The target is a tRNA-specific adenosine deaminase from Cyanophyceae.

Target sequence: MISQAEYDRHLYWMNKAIALAKIAGKSGEIPVGAVIIDNKNQPIAQSANRKEKNHDPTAHAEILAIRAAAQHHQNWHLNNCTLYVTLEPCPMCAGAILHARLKTVVYGTDDPKTGVLRSVANFPDATFSNHRPEIIGGIASSDCRQLLQTWFMKTRQSCSNIQHKWVT

Starting minibinder: QKLTLEELQDMLADEFQKLMQKGLYKEAEEKMDKMVEIVEEHEEDEDYSEFKEDLEEIIEEIKKLQ

The two are predicted to dock like this:
Amino acid sequence: MISQAEYDRHLYWMNKAIALAKIAGKSGEIPVGAVIIDNKNQPIAQSANRKEKNHDPTAHAEILAIRAAAQHHQNWHLNNCTLYVTLEPCPMCAGAILHARLKTVVYGTDDPKTGVLRSVANFPDATFSNHRPEIIGGIASSDCRQLLQTWFMKTRQSCSNIQHKWVT
Amino acid sequence: QKLTLEELQDMLADEFQKLMQKGLYKEAEEKMDKMVEIVEEHEEDEDYSEFKEDLEEIIEEIKKLQ
Repeated sequence: MISQAEYDRHLYWMNKAIALAKIAGKSGEIPVGAVIIDNKNQPIAQSANRKEKNHDPTAHAEILAIRAAAQHHQNWHLNNCTLYVTLEPCPMCAGAILHARLKTVVYGTDDPKTGVLRSVANFPDATFSNHRPEIIGGIASSDCRQLLQTWFMKTRQSCSNIQHKWVT
Repeated sequence: QKLTLEELQDMLADEFQKLMQKGLYKEAEEKMDKMVEIVEEHEEDEDYSEFKEDLEEIIEEIKKLQ
């Protein structure tokens, strides 16, 4: 139960994460974007997926944002910060979120395959968790879902077309 | 010697990403504008034309971040 003003603020920052995600998609990354803001509503980290460019299987938007925010604060605790991310975090990123002690996590679309804030598991409520951020899902969810669906459709068709070209 | 499309894309990946991660969006846009100018010298090549379209879409998104 969030106020209209709080919803508008979350939508504002999620739209920034979406812009970052779209830019990553143009670079050949899965289009996931993230922003971390501090308790004064100032952005202190902006990131997107860089797995392909960095040759780093852990270079998810959330991981890069958490690392950058910790460097900005010169502190591994982000307990007064909010993470905005366009896709529900996977197990790796959810673990990093818990370790970083983030106050709030706002995500766009569910990940029915690997999302562990509510979809296939609930890491914050698990017995191994010693931290529970406030979790808000579904902010701009249709835009976030469509961005991923469109990107996967284009990527699958591009790979198929190239493969058929070489064969034929 | 002119840069290949792959070399242009590699240059973009490092410097541009650093600017974006720091939230230096005006500077990132300026880098994209300069890249568009370089690509326009090869506009008759389909690969460069497609790359230009991607750059222009990226510029539109950077403007939304500002």

The structures and binding effects here are all model predictions, and experiments might show something different.

With K22Q+E61Q introduced, the binder's predicted affinity for the target falls. The binder's K22 only grazes target Q46, and as glutamine it has no steady partner. In the third helix, the binder's E61 lies against target K22 and I23, and Q61 keeps both and adds A19. Elsewhere, binder A13 reaches target V167, and binder Y25 hydrogen-bonds to target Q46. These extra contacts bring no benefit overall. Removing a negative charge beside a target lysine may be the cost, but we cannot separate the two edits. The starting design remains the running best.

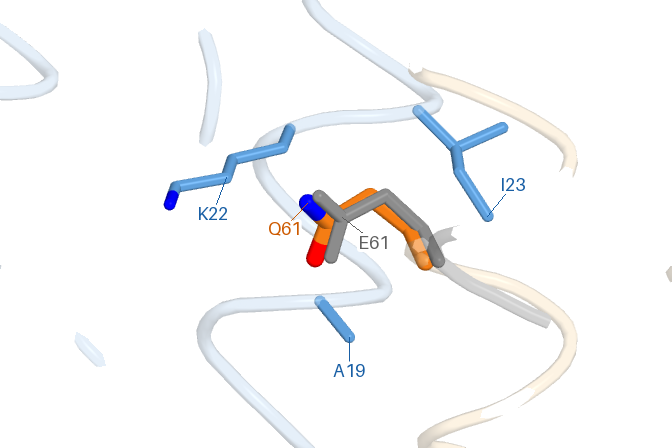
Binder edit E61Q beside target A19, K22 and I23, with the old side chain in gray, the new one in orange and target residues in blue. These views use one predicted model apiece and draw its polar contacts as dashes; the text goes by what most predictions agree on, which may be fewer bonds.

The predicted outcome of Q17D+F51E is a gain in binding. In the binder's first helix, Q17 hydrogen-bonds to target R50 and rests against it, while D17 forms salt bridges with both R50 and K53. Binder position 51 has no steady contact before or after. The binder also gains contacts from M20 to target I23, Q21 to target R50 and Y25 to target Q46. An acid facing basic residues is a plausible explanation, although F51E may contribute too. Both edits go forward in the new running best.

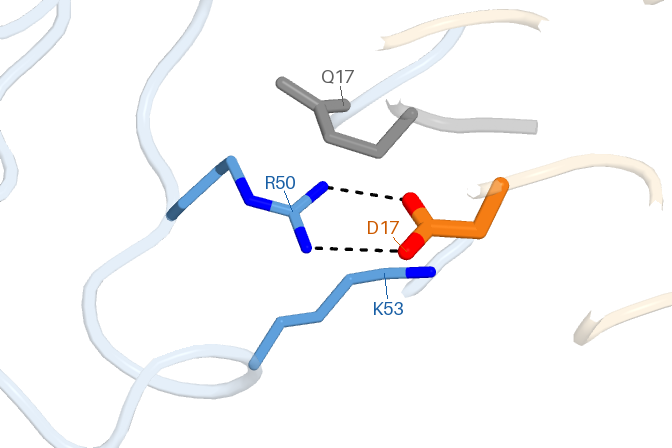
Binder edit Q17D with target R50 and K53.

The pair F16R+Y25F in the binder is predicted to weaken binding sharply. In the running best, binder F16 lies against target I23, and Y25, in the second helix, lies against target Q46. One edit trades an aromatic ring for a charge, and the other removes a hydroxyl. The variant cannot be placed reliably on the target, so we have no new contacts to tell us which change matters. We keep neither.

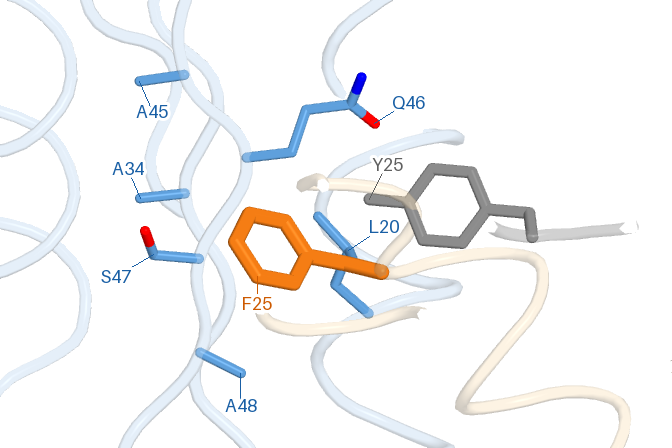
Binder edit Y25F, laid onto the earlier pose, near target L20, A45, Q46 and S47.

With E27L introduced, predicted affinity holds steady. This position in the binder's second helix makes no lasting contact with the target as glutamate or as leucine. The added hydrophobic surface apparently has nothing to meet, and the running best stays as it is.

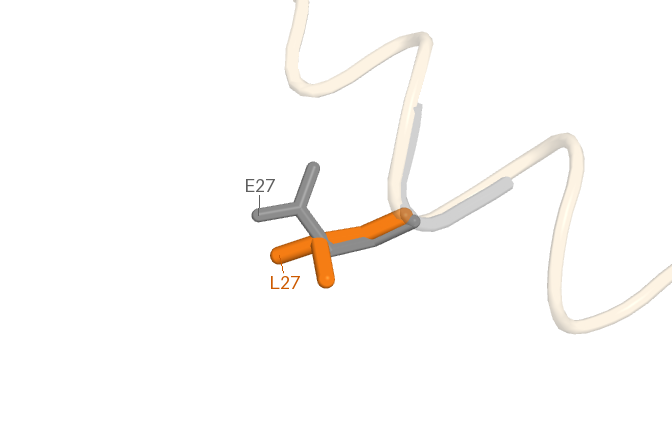
Binder edit E27L, with no target residue close enough to be drawn.

The computed outcome of F16Y+Y25V+L65M is a large loss of binding. All three binder positions touch the target beforehand: F16 meets I23, Y25 meets Q46, and L65, near the end of the third helix, sits against K16, A19 and L20. Adding a hydroxyl, shrinking a ring to valine and swapping a branched side chain for a flexible one could each disturb the fit. With no dependable pose for the variant, we cannot assign the loss, and the edits are dropped.

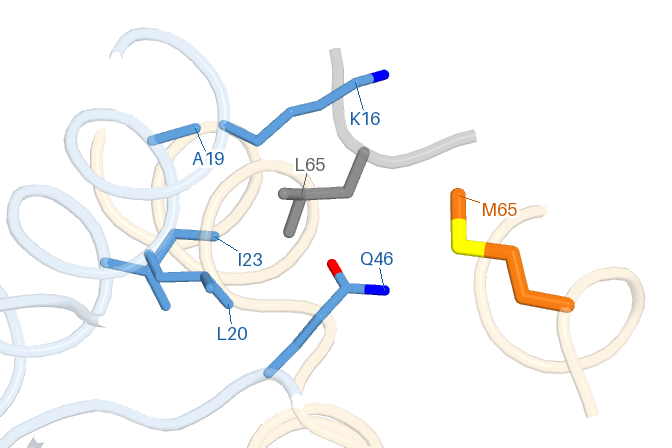
Binder edit L65M, laid onto the earlier pose, near target K16, A19 and L20.

The combination M20R+E61L+K64Y in the binder is predicted to weaken binding greatly. Here the binder docks differently. Its M20 had rested on target I23, whereas R20 lies against target I44 and H72, hydrogen-bonding to the backbone of I44 and to H72. Binder E61 had touched target A19, K22 and I23, with a salt bridge to K22, and binder K64 had used its backbone to hydrogen-bond to target K16. Neither L61 nor Y64 finds a steady partner. The new hydrogen bonds seem a poor exchange for these contacts along the target helix, and the running best is unchanged.

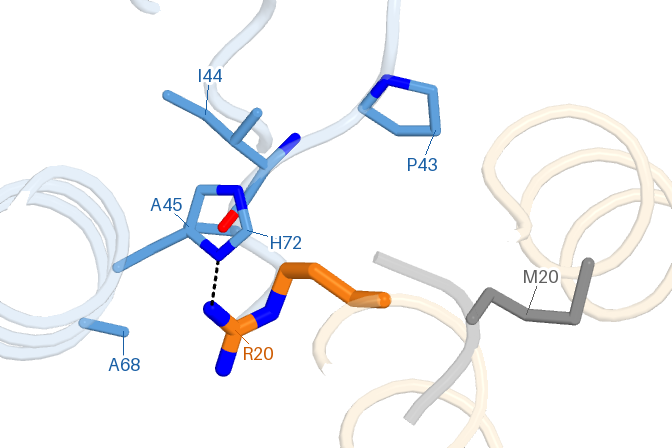
Binder edit M20R, with the old binder laid onto the new pose, near target I44 and H72.

With Q21E+E61R+L65F introduced, predicted affinity falls steeply. Binder Q21 had rested against target R50, E61 had paired with target K22, and L65 had fitted against target K16, A19 and L20. No trustworthy pose emerges for the variant. Arginine at 61 would put a positive charge beside a lysine, and phenylalanine may be too bulky at 65, but these are inferences about edits made together. None is kept.

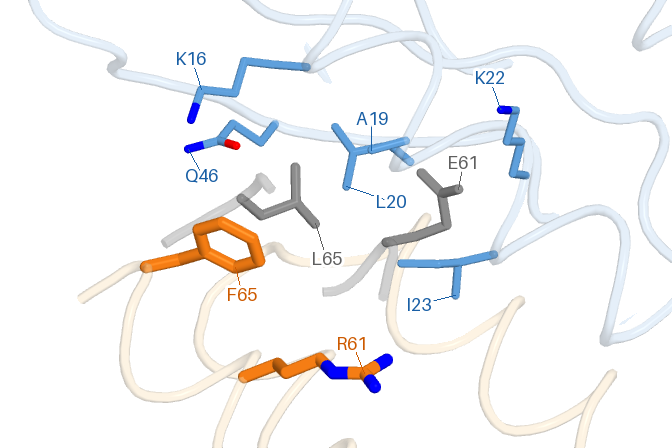
Binder edits E61R+L65F, laid onto the earlier pose, near target K16, A19, L20, K22 and I23.

The predicted outcome of F16R+V39A is a large loss of binding. The binder takes up a different pose. Where its F16 had touched target I23, R16 lies against target Q46 and hydrogen-bonds to its backbone. Position 39 in the binder's second helix, which had no steady target contact, now meets target K26. The smaller side chain might alter how the binder's helices fit together, though the contacts do not establish that. We leave both edits behind.

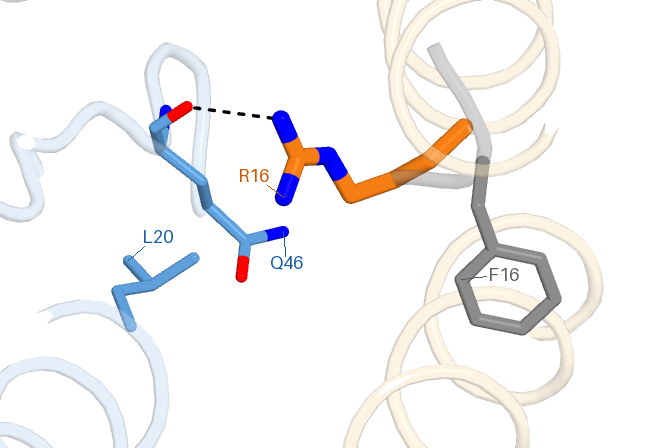
Binder edit F16R, with the old binder laid onto the new pose, near target L20 and Q46.

The combination F16R+M20I+E57D in the binder is predicted to strengthen binding. This time binder R16 keeps the phenylalanine's contact with target I23 and adds a hydrogen bond to target S27. Binder I20 only brushes target L20, I23 and Q46, where methionine had rested on I23. Binder D57 preserves the glutamate's packing and salt bridge with target K26. Meanwhile, binder D14 gains salt bridges to target R50 and K53, as D17 loses its bridge to K53 and Q21 leaves R50.

Notice that F16R also appears in two designs with much weaker predicted binding, so its effect seems to depend on the edits that accompany it. No one edit can take the credit here, and all three enter the running best.

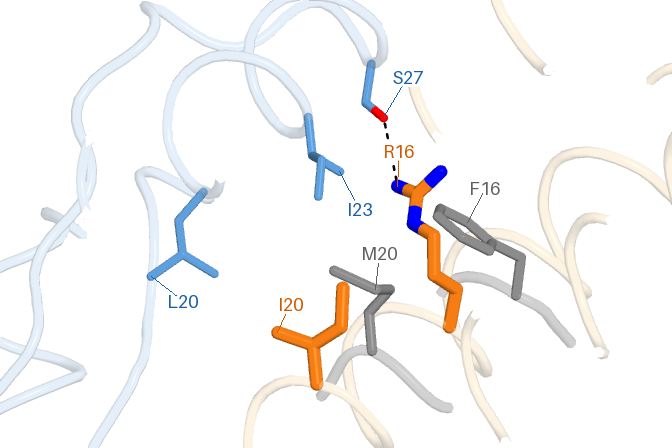
Binder edits F16R+M20I with target L20, I23 and S27.

With M32A introduced, predicted affinity rises. Neither methionine nor alanine at this position in the binder's second helix has a steady target contact. Elsewhere, binder I20 settles onto target I23, binder R16 loses target I23 and S27, and binder D14 loses target K53. The smaller residue may let the helices adjust, but the contacts do not explain the gain. M32A is carried forward in the running best.

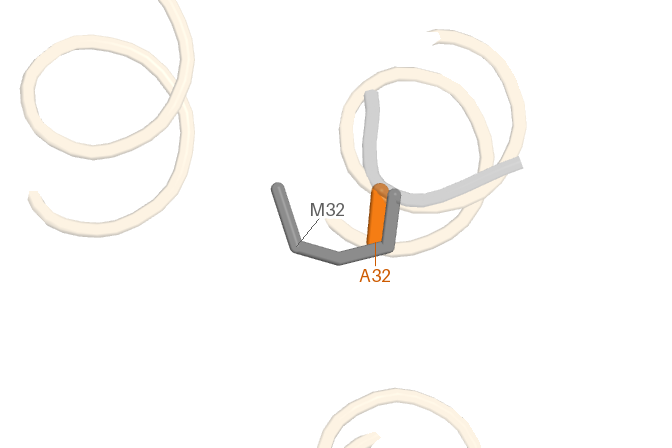
Binder edit M32A, with no target residue near enough to be shown.

The computed outcome of D54V is a severe loss of binding. In the binder's third helix, D54 lies against target K26 and forms a salt bridge with it. The valine variant has no reliable placement on the target. Valine offers the lysine no polar partner, and its branching near the backbone is not ideal in a helix, so either property could matter. We keep the aspartate.

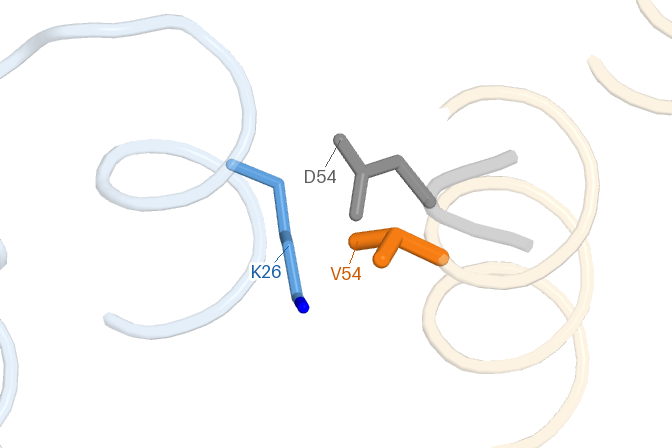
Binder edit D54V, laid onto the earlier pose, beside target K26.

The edit D54Q in the binder leaves predicted binding about as it is. The salt bridge to target K26 disappears, and Q54 makes only glancing contact with target K26, H164 and T168. That bridge is therefore apparently dispensable, perhaps because binder D57 also pairs with K26. Taken with the valine result, this suggests that position 54 needs a polar, helix-compatible residue more than it needs a charge. The running best retains D54.

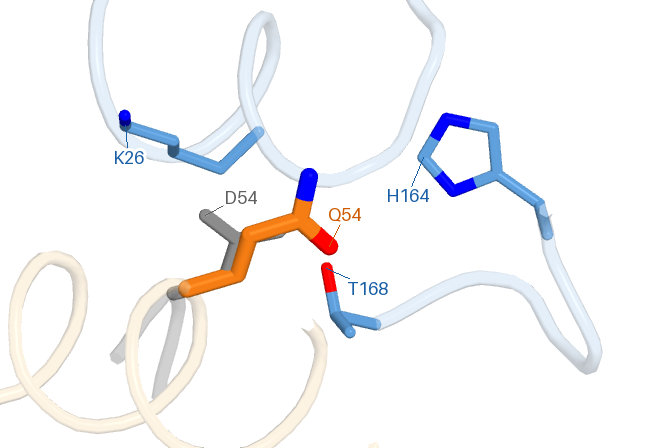
Binder edit D54Q with target K26, H164 and T168.

With D17S+E61N introduced, predicted affinity drops a long way. Binder D17 had formed a salt bridge with target R50, and E61 had lain across target A19, K22 and I23. The variant's pose is too uncertain to interpret. These edits remove negative charge from separate parts of the interface and shorten the reach of both side chains, which may together be too much. Neither is kept.

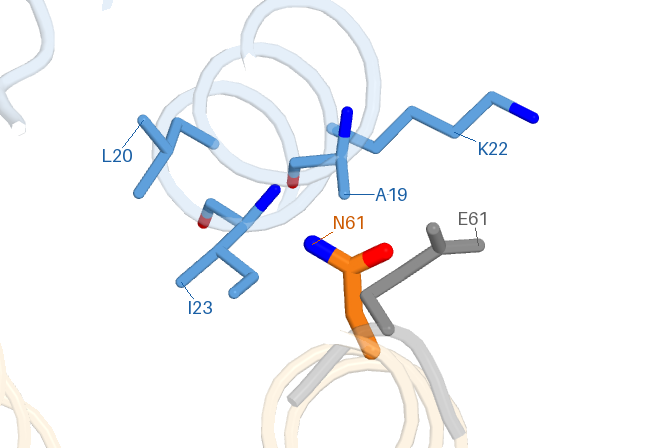
Binder edit E61N, laid onto the earlier pose, near target A19, K22 and I23.

The predicted outcome of D14H+K64R+L65R is a large loss of binding. Beforehand, binder D14 pairs with target R50, the backbone of K64 hydrogen-bonds to target K16, and L65 covers target K16, A19 and L20. Again we have no credible new pose. Removing an acid and replacing a leucine with arginine makes the binder more positive against an already basic surface, which is a plausible but untested cause. The running best stands.

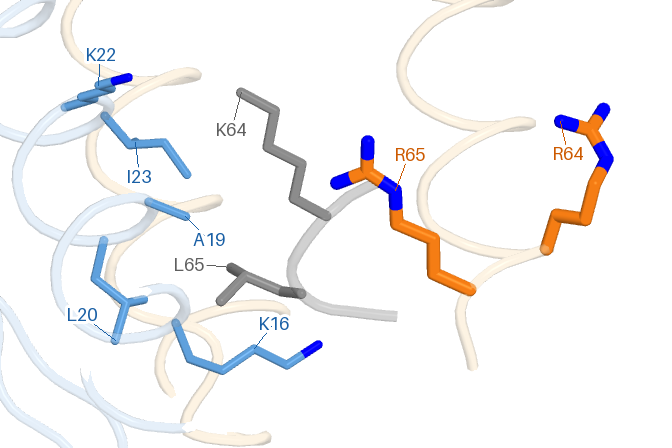
Binder edits K64R+L65R, laid onto the earlier pose, near target K16, A19, L20 and K22.

The combination D57E+I58V+L65V in the binder is predicted to weaken binding markedly. All three positions are in the third helix, where D57 pairs with target K26, I58 rests against target I23 and K26, and L65 meets target K16, A19 and L20. The variant cannot be positioned with confidence. The smaller valines might leave gaps against the target helix, and we carry none of these edits forward.

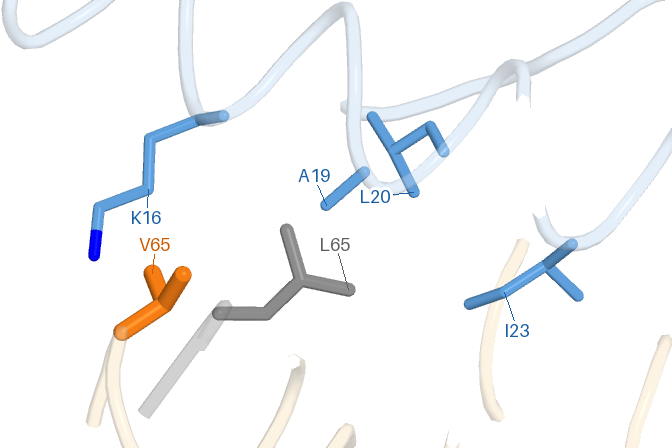
Binder edit L65V, laid onto the earlier pose, near target K16, A19, L20 and I23.

With D57E introduced alone, predicted affinity holds steady. Glutamate at binder position 57 lies against target K26 and forms a salt bridge, just as aspartate does, so either length of acid seems to serve. This points to one or both valines, or to the combination, as the source of the previous loss. The running best keeps D57.

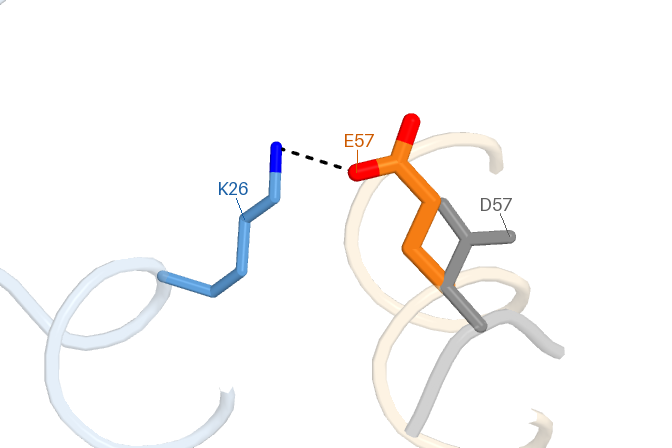
Binder edit D57E beside target K26.

The computed outcome of D17Y is no real change in binding. Binder position 17 gives up its salt bridge with target R50, and the tyrosine rests against that arginine instead. Binder R16 also regains its hydrogen bond to target S27. Aromatic rings often sit well against arginine, and this may compensate for the lost charge, especially with binder D14 still available nearby. D17 stays in the running best.

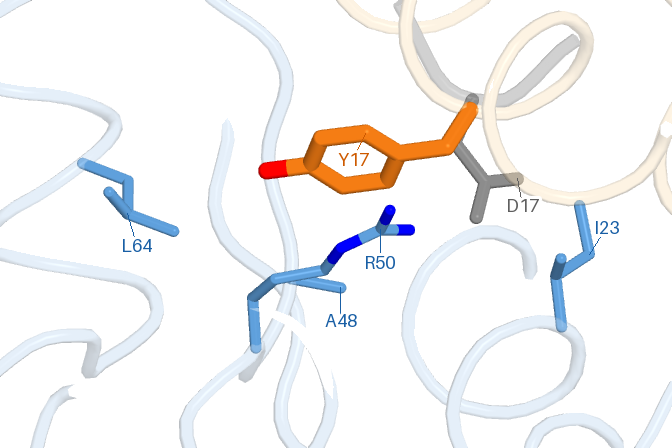
Binder edit D17Y with target I23, A48, R50 and L64.

The edit E61L in the binder is predicted to weaken binding. Leucine touches the same target residues as glutamate: A19, K22 and I23. Binder I20 loses its contact with target I23, and binder K64 is no longer close to the like charge of target K22. Even without a salt bridge in the running best, glutamate may help by offsetting those nearby lysines. That would fit the predicted losses in every design that replaces it, although only this one changes it alone. We keep E61.

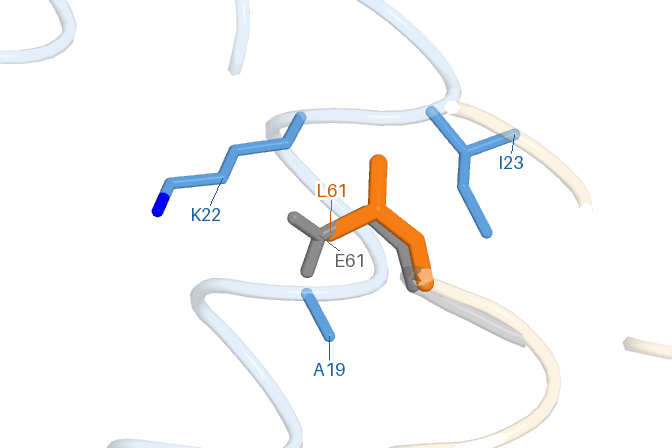
Binder edit E61L with target A19, K22 and I23.

With Q21H introduced, predicted affinity stays about the same. The backbone of binder Q21 hydrogen-bonds to target Q46. Histidine preserves that bond and adds hydrogen bonds to the backbone of Q46 and to target S47. These bring no clear gain, perhaps because they replace bonds that the same polar groups would make with water. The edit is not carried forward.

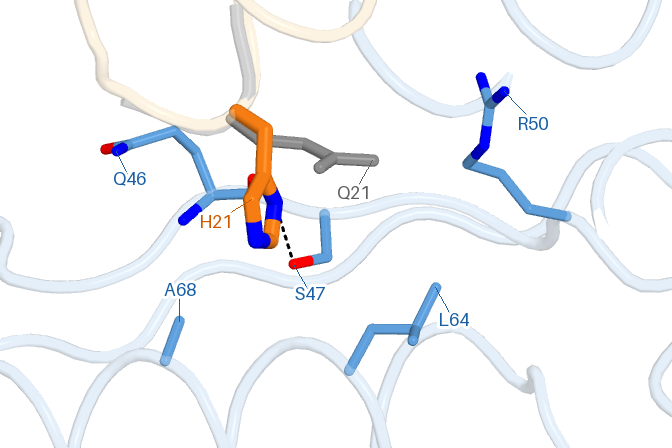
Binder edit Q21H with target Q46, S47 and R50.

The best design overall carries F16R+Q17D+M20I+M32A+F51E+E57D. It is predicted to bind far better than the starting design, and its modelled interface is confident.

Best design: QKLTLEELQDMLADERDKLIQKGLYKEAEEKADKMVEIVEEHEEDEDYSEEKEDLEDIIEEIKKLQ

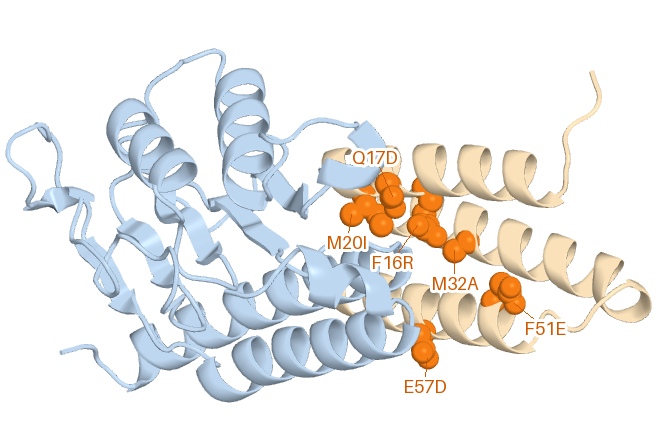
The whole final complex, with the target in pale blue, the binder in pale orange and the side chains that differ from the start as orange spheres.

So what does this target want from a binder? The predictions favor hydrophobic contact along the target helix from K16 to K26, with acidic residues facing its basic side chains. Binder I20 and I58 meet target I23, and binder L65 covers target K16, A19 and L20, next to the backbone hydrogen bond from binder K64. Every design that replaces L65 fares much worse, though always with other edits present. Binder position 61 favors glutamate beside target K22. Facing target K26, position 57 accepts either acid, and position 54 accepts aspartate or glutamine.

At target R50, the predictions favor the binder's D14 and D17, with tyrosine an acceptable alternative at 17. Binder Q21 and Y25 hydrogen-bond to target Q46, and histidine serves about as well at 21. Away from the interface, alanine is favored over methionine at binder position 32, while arginine at 16 is supported only in combination with other edits.

The predictions argue against valine at binder position 54 and leucine at 61. More tentatively, they argue against replacing Y25, shrinking the hydrophobic side chains of the third helix, removing several acids at once, or adding positive charge opposite the target's lysines.